Nanobody variants against ribosomal protein uL23

The target is a eukaryotic large ribosomal subunit protein uL23 N-terminal domain-containing protein.

Target sequence: MAPKPAAKVTKGAKDKKADVTAKAKKAALANKKGTAGKSAIKIRTKVHFFRPKTRTYKRDPLYARRSAPRLNKLDHFAVIKFPLTTESAMKKIEDNNTLVFIVETRANKSQIKAAVRKLYEIQADKINTLIRPDGSKKAYVRLTSDYDALDVANKIGII

Starting nanobody, numbered sequentially rather than by an antibody scheme: DVQLVESGGGLVQPGGSLRLSCAASGFIFGIDKMGWFRQAPGKEREFIGAIFVETGITYYEVSEKGRFTISRDNSKNTLYLQMNSLRPEDTAVYYCAALVIYSPTYSERYWGQGTLVTVSS

Folding the sequences together gives this model.
């Protein structure tokens, strides 16, 4: 008699649909007794080699791969190049609650979102990016309703 | 290439003030942004604040607002960091950084050698 997990009933034998009724009857009887007395070793007679499952250990390194941490080259200082103050950018601030920045071309939307949060204490709702004809990346950073882009622009000196 | 040289570091007592300087030389026309970072022993380098060179707009890490002031003298190409109400936890090596835009698709960041600020009684 062996203690058995209650959840074992979900697996096991591969069934043909025609045999489902017979399998259900066997399962009902097995549920009363569990898996007591069954061998833990499954004999396999197929020619195919089944790779044994071996113990894996959690990595326990004796030393760090790098003794000094790398400097993050694409941090918020590098991600945000400068804000745009064009007439169209000002309309975005007023009309759409959106700040416009020129950003590093290697920066993704997540990095831009983190950078504006870190630098200006604002939460971005949606960020759209495009590549200008000169090759630079422009980011439209739409603020959440909790933040007024006009107030933020005044605080950071865009206006 | 841009060369940055920090100065003004030293020993100061708690509550004191210190002004750091960073002189820029070389290809200074391409400098778009300059900033200050610091690195305490055993910690990662952290951002303090920056200035956009063309507009003079400054911004700061939230935790440093009110104590530190960044300014720049365009005629001398020198960045300043005024530090007030210094605490022992402000002890670190302070680095000047510059972001240089060479083209719309290529920019580089340059660092100075750092200047040590020690705050202790």
């Amino acid at each position: 008699m062996a203690p058995k997990p209650a959840a074992k009933v979900t697996k096991g034998a591969k069934d043909k649909k025609a045999d489902v009724t017979a399998k259900a009857k066997k399962a009902a009887l097995a549920n009363k007794k569990g898996t007591a007395g069954k061998s833990a070793i499954k004999i396999r007679t197929k020619v195919h080699f089944f790779r044994p499952k071996t113990r894996t250990y959690k990595r326990d390194p004796l030393y760090a791969r790098r003794s000094a941490p790398r400097l993050n080259k694409l941090d918020h200082f590098a991600v945000i190049k400068f804000p745009l103050t064009t007439e169209s950018a000002m309309k975005k601030i007023e009309d759409n609650n959106t700040l416009v920045f020129i950003v590093e071309t290697r920066a993704n939307k997540s990095q831009i979102k983190a950078a504006v949060r870190k630098l200006y204490e604002i939460q971005a709702d949606k960020i759209n990016t495009l590549i200008r004809p000169d090759g630079s990346k422009k980011a439209y950073v739409r603020l959440t309703s909790d933040y007024d882009a006009l107030d933020v622009a005044n605080k950071i000196g865009i206006i | 290439d841009v060369q940055l040289v920090e100065s003004g570091g030293g020993l100061v007592q708690p509550g004191g003030s210190l002004r750091l300087s960073c002189a820029a030389s070389g290809f200074i026309f391409g400098i778009d942004k300059m900033g200050w970072f610091r690195q305490a022993p055993g910690k990662e380098r952290e951002f303090i604040g920056a200035i956009f060179v063309e507009t003079g707009i400054t911004y700061y890490e939230v935790s440093e607002k009110g104590r530190f002031t960044i300014s720049r003298d365009n005629s001398k190409n020198t960045l300043y960091l005024q530090m007030n109400s210094l605490r022992p936890e402000d002890t670190a090596v302070y680095y000047c950084a510059a972001l240089v835009i060479y083209s719309p698709t290529y920019s580089e960041r340059y660092w100075g050698q750092g200047t040590l600020v020690t705050v202790s009684s």

All structures and binding effects described here are predicted, not measured.

Trial 1. Lys33Arg lowers predicted affinity relative to the starting design, which remains the current lead. In CDR1, Lys33 hydrogen-bonds to the backbone of target Phe77 and Ile80 and lies against Phe77 and Lys81. The arginine variant cannot be placed reliably. It keeps the charge, so its broader tip may be a poor fit for these backbone groups.

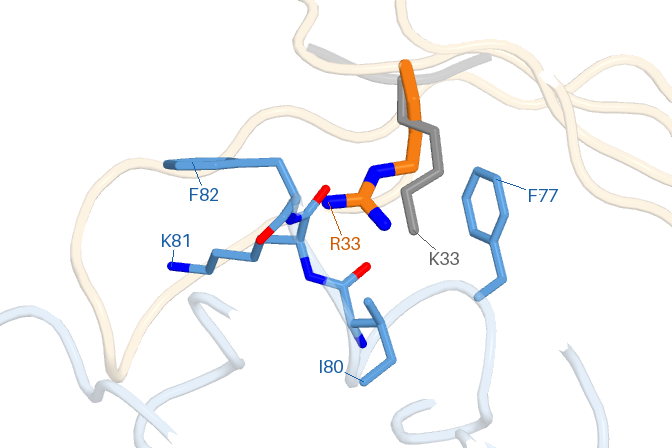
Lys33Arg overlaid on the earlier pose near target Phe77, Ile80 and Lys81, with the old side chain gray, the new one orange and target residues blue. Throughout, dashed lines are the polar contacts of just the one model drawn; the text counts only contacts that most of the models share.

Trial 2. Lys33Leu+Pro104Asn ranks worse than the current lead. Leucine cannot supply the lysine's side-chain hydrogen bonds, and asparagine replaces a rigid CDR3 proline that rests on target Asp134 and Gly135. The new pose is uncertain, and either change could be responsible.

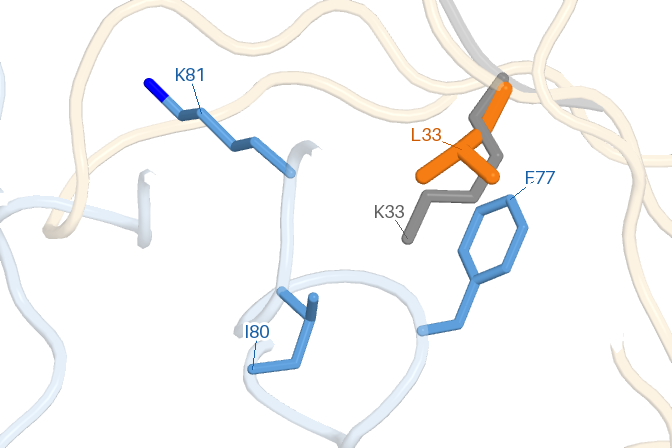
Lys33Leu overlaid on the earlier pose, with target Phe77, Ile80 and Lys81.

Trial 3. With Arg109His, computed binding goes down. Arg109 in CDR3 forms a salt bridge with target Asp75, hydrogen-bonds to the Lys73 backbone and leans on Phe77. No dependable pose emerges, but a shorter, mostly neutral histidine probably cannot do all of this.

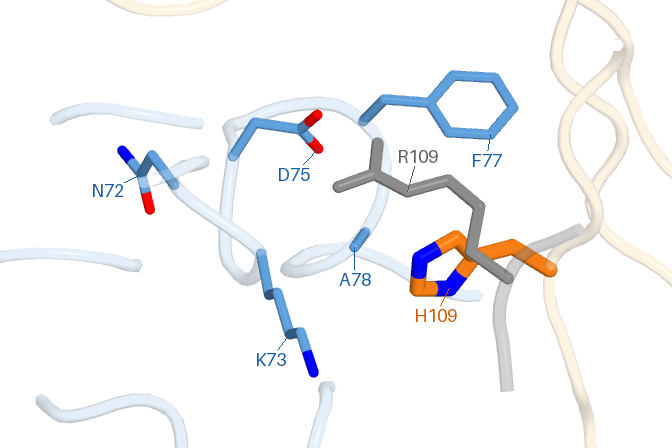
Arg109His beside target Lys73, Asp75 and Phe77.

Trial 4. Gly35Asp+Ser107Tyr is expected to reduce affinity. Gly35 in CDR1 just grazes target Phe77, while Ser107 in CDR3 hydrogen-bonds to target Glu104. A charge beside the phenyl ring could be costly, as could a bulky replacement for serine, but the new contacts are unresolved.

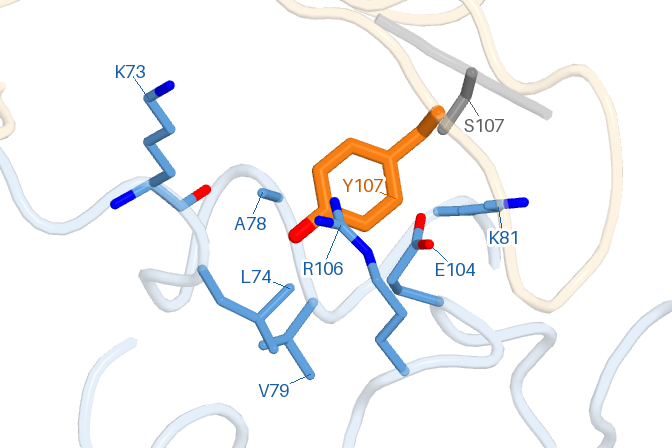
Ser107Tyr superimposed on the earlier pose, near target Lys81, Glu104 and Arg106.

Trial 5. Predicted binding is weaker with Phe52Arg+Tyr59Val. Both changes remove CDR2 rings: Phe52 covers target Lys81, Phe82 and Pro83, and Tyr59 meets target Leu119 and Tyr120. Lost nonpolar packing is a plausible cause, though the variant has no trustworthy pose to confirm it.

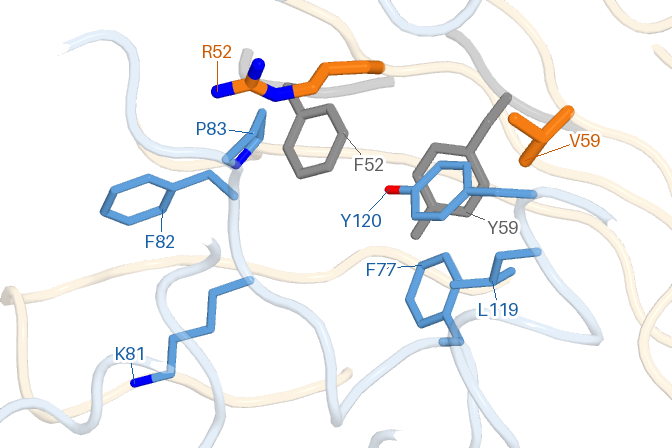
Phe52Arg+Tyr59Val with target Lys81, Phe82, Pro83, Leu119 and Tyr120.

Trial 6. Tyr59Arg+Leu99Ile ranks worse. Arginine brings a charge to a position facing target Leu119 and Tyr120, and isoleucine moves the branch point of a CDR3 side chain that sits on target Phe77. Either might disturb the hydrophobic fit; how this variant docks is unclear.

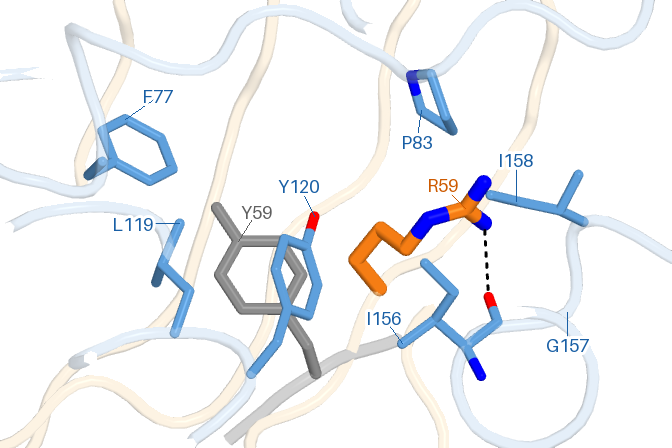
Tyr59Arg near target Phe77, Leu119, Tyr120 and Ile156.

Trial 7. Predicted affinity is lower for Arg109Tyr. Its pose is not reliable, and although tyrosine could in principle lie against target Phe77, it cannot form the salt bridge to Asp75. Together with the histidine result, this suggests that the position needs arginine's charge and reach.

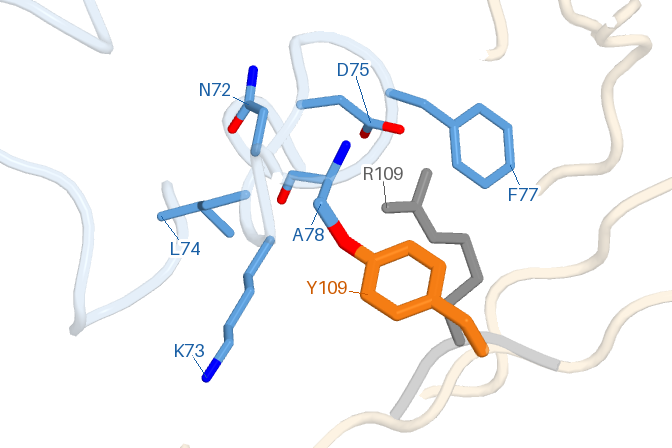
Arg109Tyr beside target Lys73, Asp75 and Phe77.

Trial 8. Ile57Val ranks about the same and is not kept. This CDR2 position trades contact with target Gly157 for Ile156. Elsewhere, binder Ile101 reaches target Phe82, while binder Phe52 and Pro104 lose their contacts with target Lys81 and Gly135, respectively. The gains and losses may cancel.

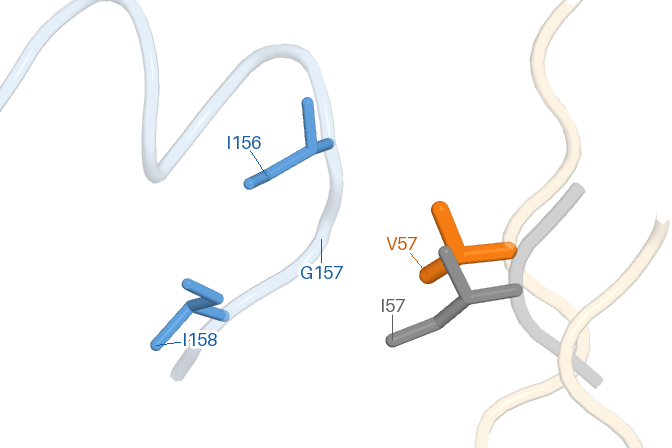
Ile57Val with target Ile156, Gly157 and Ile158.

Trial 9. With Asp32Asn, computed binding goes up, and the variant becomes the current lead. The change removes a negative charge from CDR1 while preserving shape. Both residues only brush target Lys81 and Phe82, and binder Tyr59 and Pro104 draw away from target Tyr120 and Gly135, respectively. These contacts do not explain the gain.

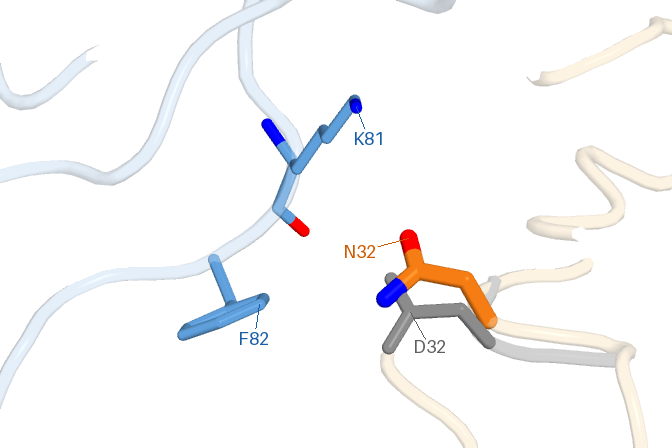
Asp32Asn next to target Lys81 and Phe82.

Trial 10. Gly35Asn+Leu99Asn ranks far worse than the current lead. Both positions face target Phe77, the glycine only marginally and the leucine in direct contact. The variant cannot be positioned with confidence, but polar amides would probably make poor surroundings for that hydrophobic ring.

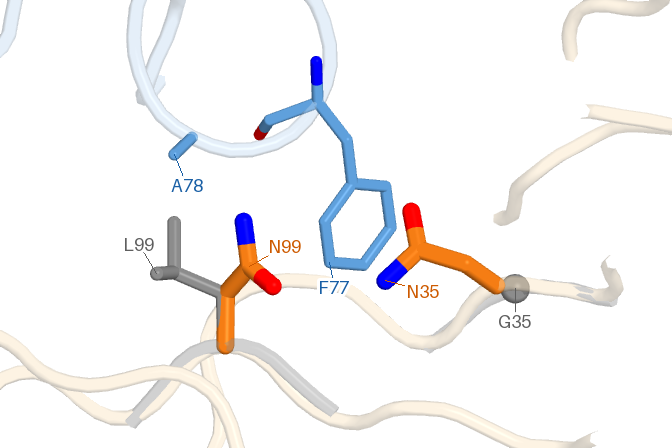
Gly35Asn+Leu99Asn overlaid on the earlier pose, with target Phe77 and Ala78.

Trial 11. Predicted binding is much weaker with Lys33His+Ile101Trp. His33 keeps the packing and backbone hydrogen bond with target Phe77 but loses the bond to Ile80. In CDR3, Ile101 lies against target Lys81, whereas tryptophan only skims Lys81 and Ser136. Binder Phe47 also leaves target His76, although binder Tyr59 and Pro104 recover the contacts lost in trial 9. Both changes may contribute to the drop.

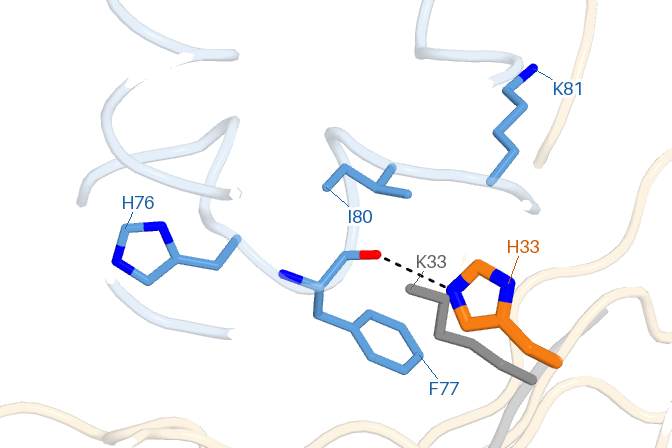
Lys33His with target His76, Phe77, Ile80 and Lys81.

Trial 12. Ile101Leu+Thr105Ala is expected to enhance affinity, and both changes join Asp32Asn in the current lead. Leu101 retains contact with target Lys81 and extends to Phe82, while Ala105, also in CDR3, rests on target Gly135 as threonine does. Leucine's shape may suit the aromatic neighbor better, but neither change is tested alone.

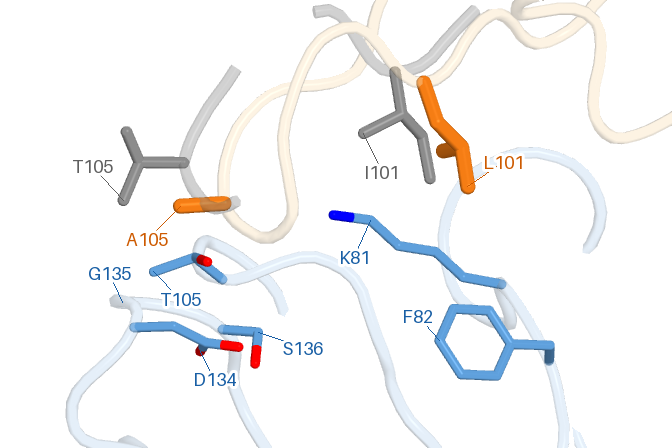
Ile101Leu+Thr105Ala near target Lys81, Phe82, Gly135 and Ser136.

Trial 13. Ser107His lowers predicted affinity. Histidine preserves the hydrogen bond to target Glu104 and adds packing against Lys81 and Glu104, and binder Phe47 gains contact with target Phe77. The added contacts leave the loss unexplained, though fitting a ring between charged side chains may carry a cost.

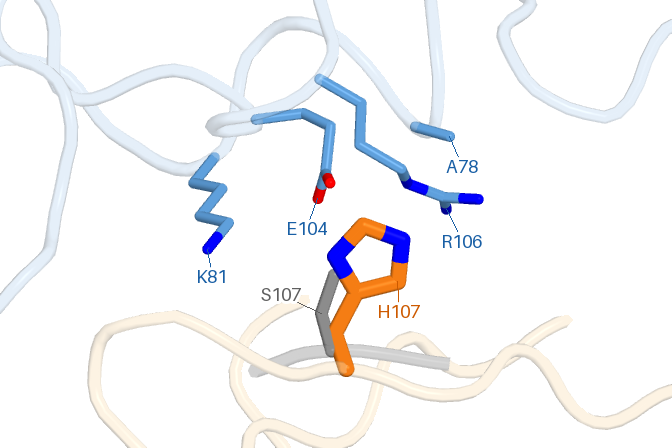
Ser107His among target Ala78, Lys81, Glu104 and Arg106.

Trial 14. Computed binding goes down sharply with Lys33Phe. The variant has no well-defined placement, and a phenyl ring cannot donate hydrogen bonds to the backbone of target Phe77 and Ile80. All the replacements tried here are consistent with a need for lysine's slender chain and compact charged tip.

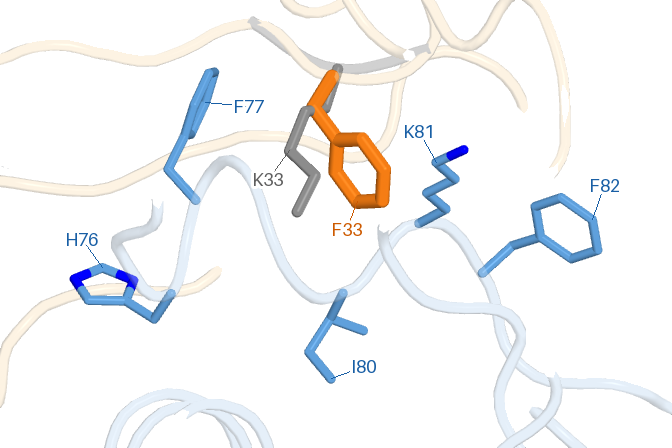
Lys33Phe superimposed on the earlier pose, near target Phe77, Ile80 and Lys81.

Trial 15. Tyr106Trp leaves predicted affinity essentially unchanged and is not carried forward. Either ring at this CDR3 position makes only glancing contact with target Lys81, so the larger one seems to find nothing more to cover.

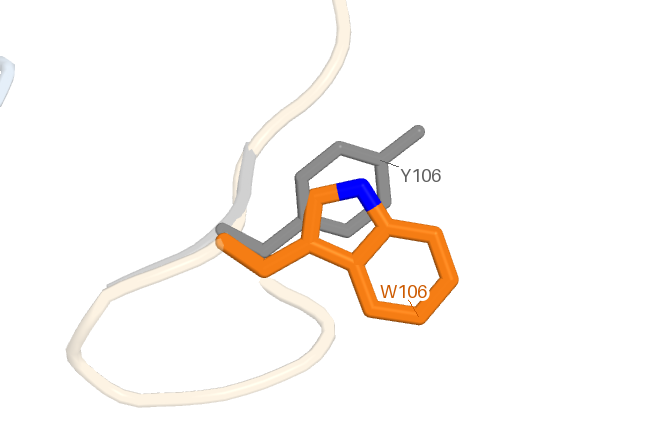
Tyr106Trp, with no target residue close enough to be drawn.

Trial 16. Met34Leu ranks about level with the current lead, which keeps methionine. Both residues at this CDR1 position hardly reach target Phe77, which probably explains why one hydrophobic side chain can stand in for the other.

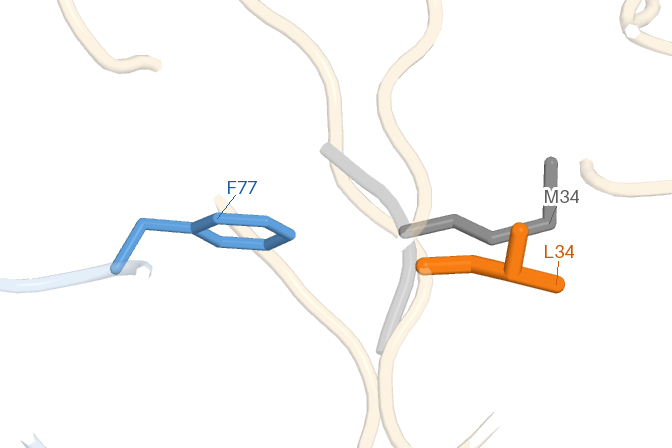
Met34Leu near target Phe77.

Trial 17. Predicted binding is stronger with Ile57Phe, and the change is kept. Where isoleucine meets target Gly157, the ring spreads across Tyr120, Lys155 and Ile156. Binder Phe52 and Tyr59 gain contacts with target Leu119 and His76, respectively, while binder Val62 parts from target Glu121. Since valine makes little difference here, the benefit plausibly comes from the ring's greater reach and nonpolar area.

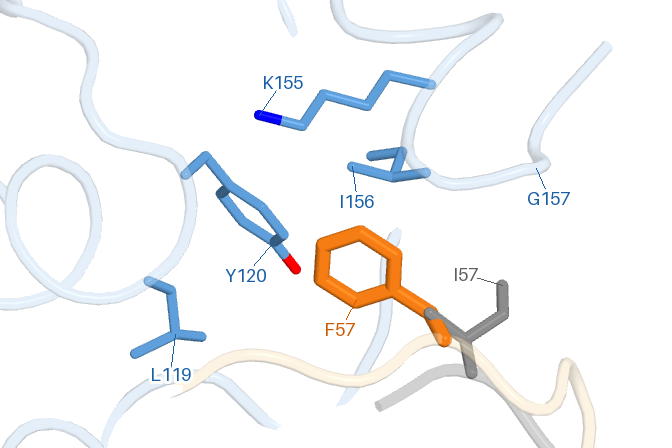
Ile57Phe with target Tyr120, Lys155, Ile156 and Gly157.

The best design overall carries Asp32Asn+Ile57Phe+Ile101Leu+Thr105Ala. It ranks far better than the start, and its interface is predicted with confidence.

Final sequence: DVQLVESGGGLVQPGGSLRLSCAASGFIFGINKMGWFRQAPGKEREFIGAIFVETGFTYYEVSEKGRFTISRDNSKNTLYLQMNSLRPEDTAVYYCAALVLYSPAYSERYWGQGTLVTVSS

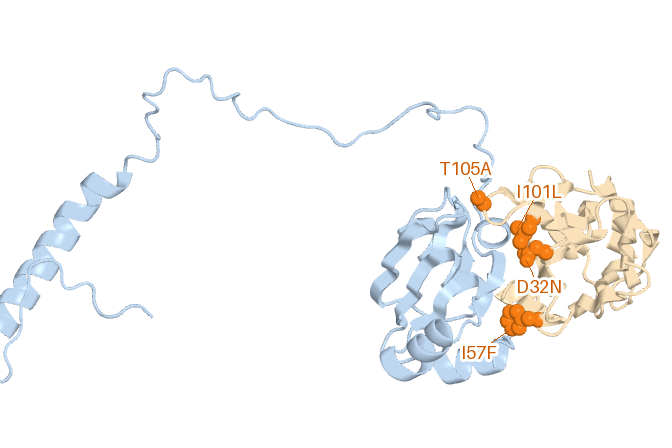
The final complex, with the target pale blue, the binder pale orange and the side chains that differ from the start as orange spheres.

The predictions favor a binder that surrounds target Phe77 with nonpolar surface, supplied here by framework Phe37 together with Ala50, Ala97 and Leu99. Beside that ring, they favor Lys33 for hydrogen bonds to the target backbone and Arg109 for the salt bridge to target Asp75. A small serine at binder position 107 suits target Glu104. Framework Glu61 and Lys65 pair with target Lys118 and Glu121, although no trial tests them.

Predicted affinity also benefits from phenylalanine at binder position 57, facing target Tyr120 and Ile156, and from Leu101 combined with Ala105. Neutral Asn32 is preferred to aspartate, and in the final model it hydrogen-bonds to the backbone of target Lys81. Binder positions 34 and 106 tolerate the conservative changes tried. The predictions disfavor replacing Lys33 or Arg109 and putting a ring at position 107. On the less direct evidence of paired changes, they also disfavor polar side chains at positions 35 and 99 and the loss of the aromatic residues at 52 and 59.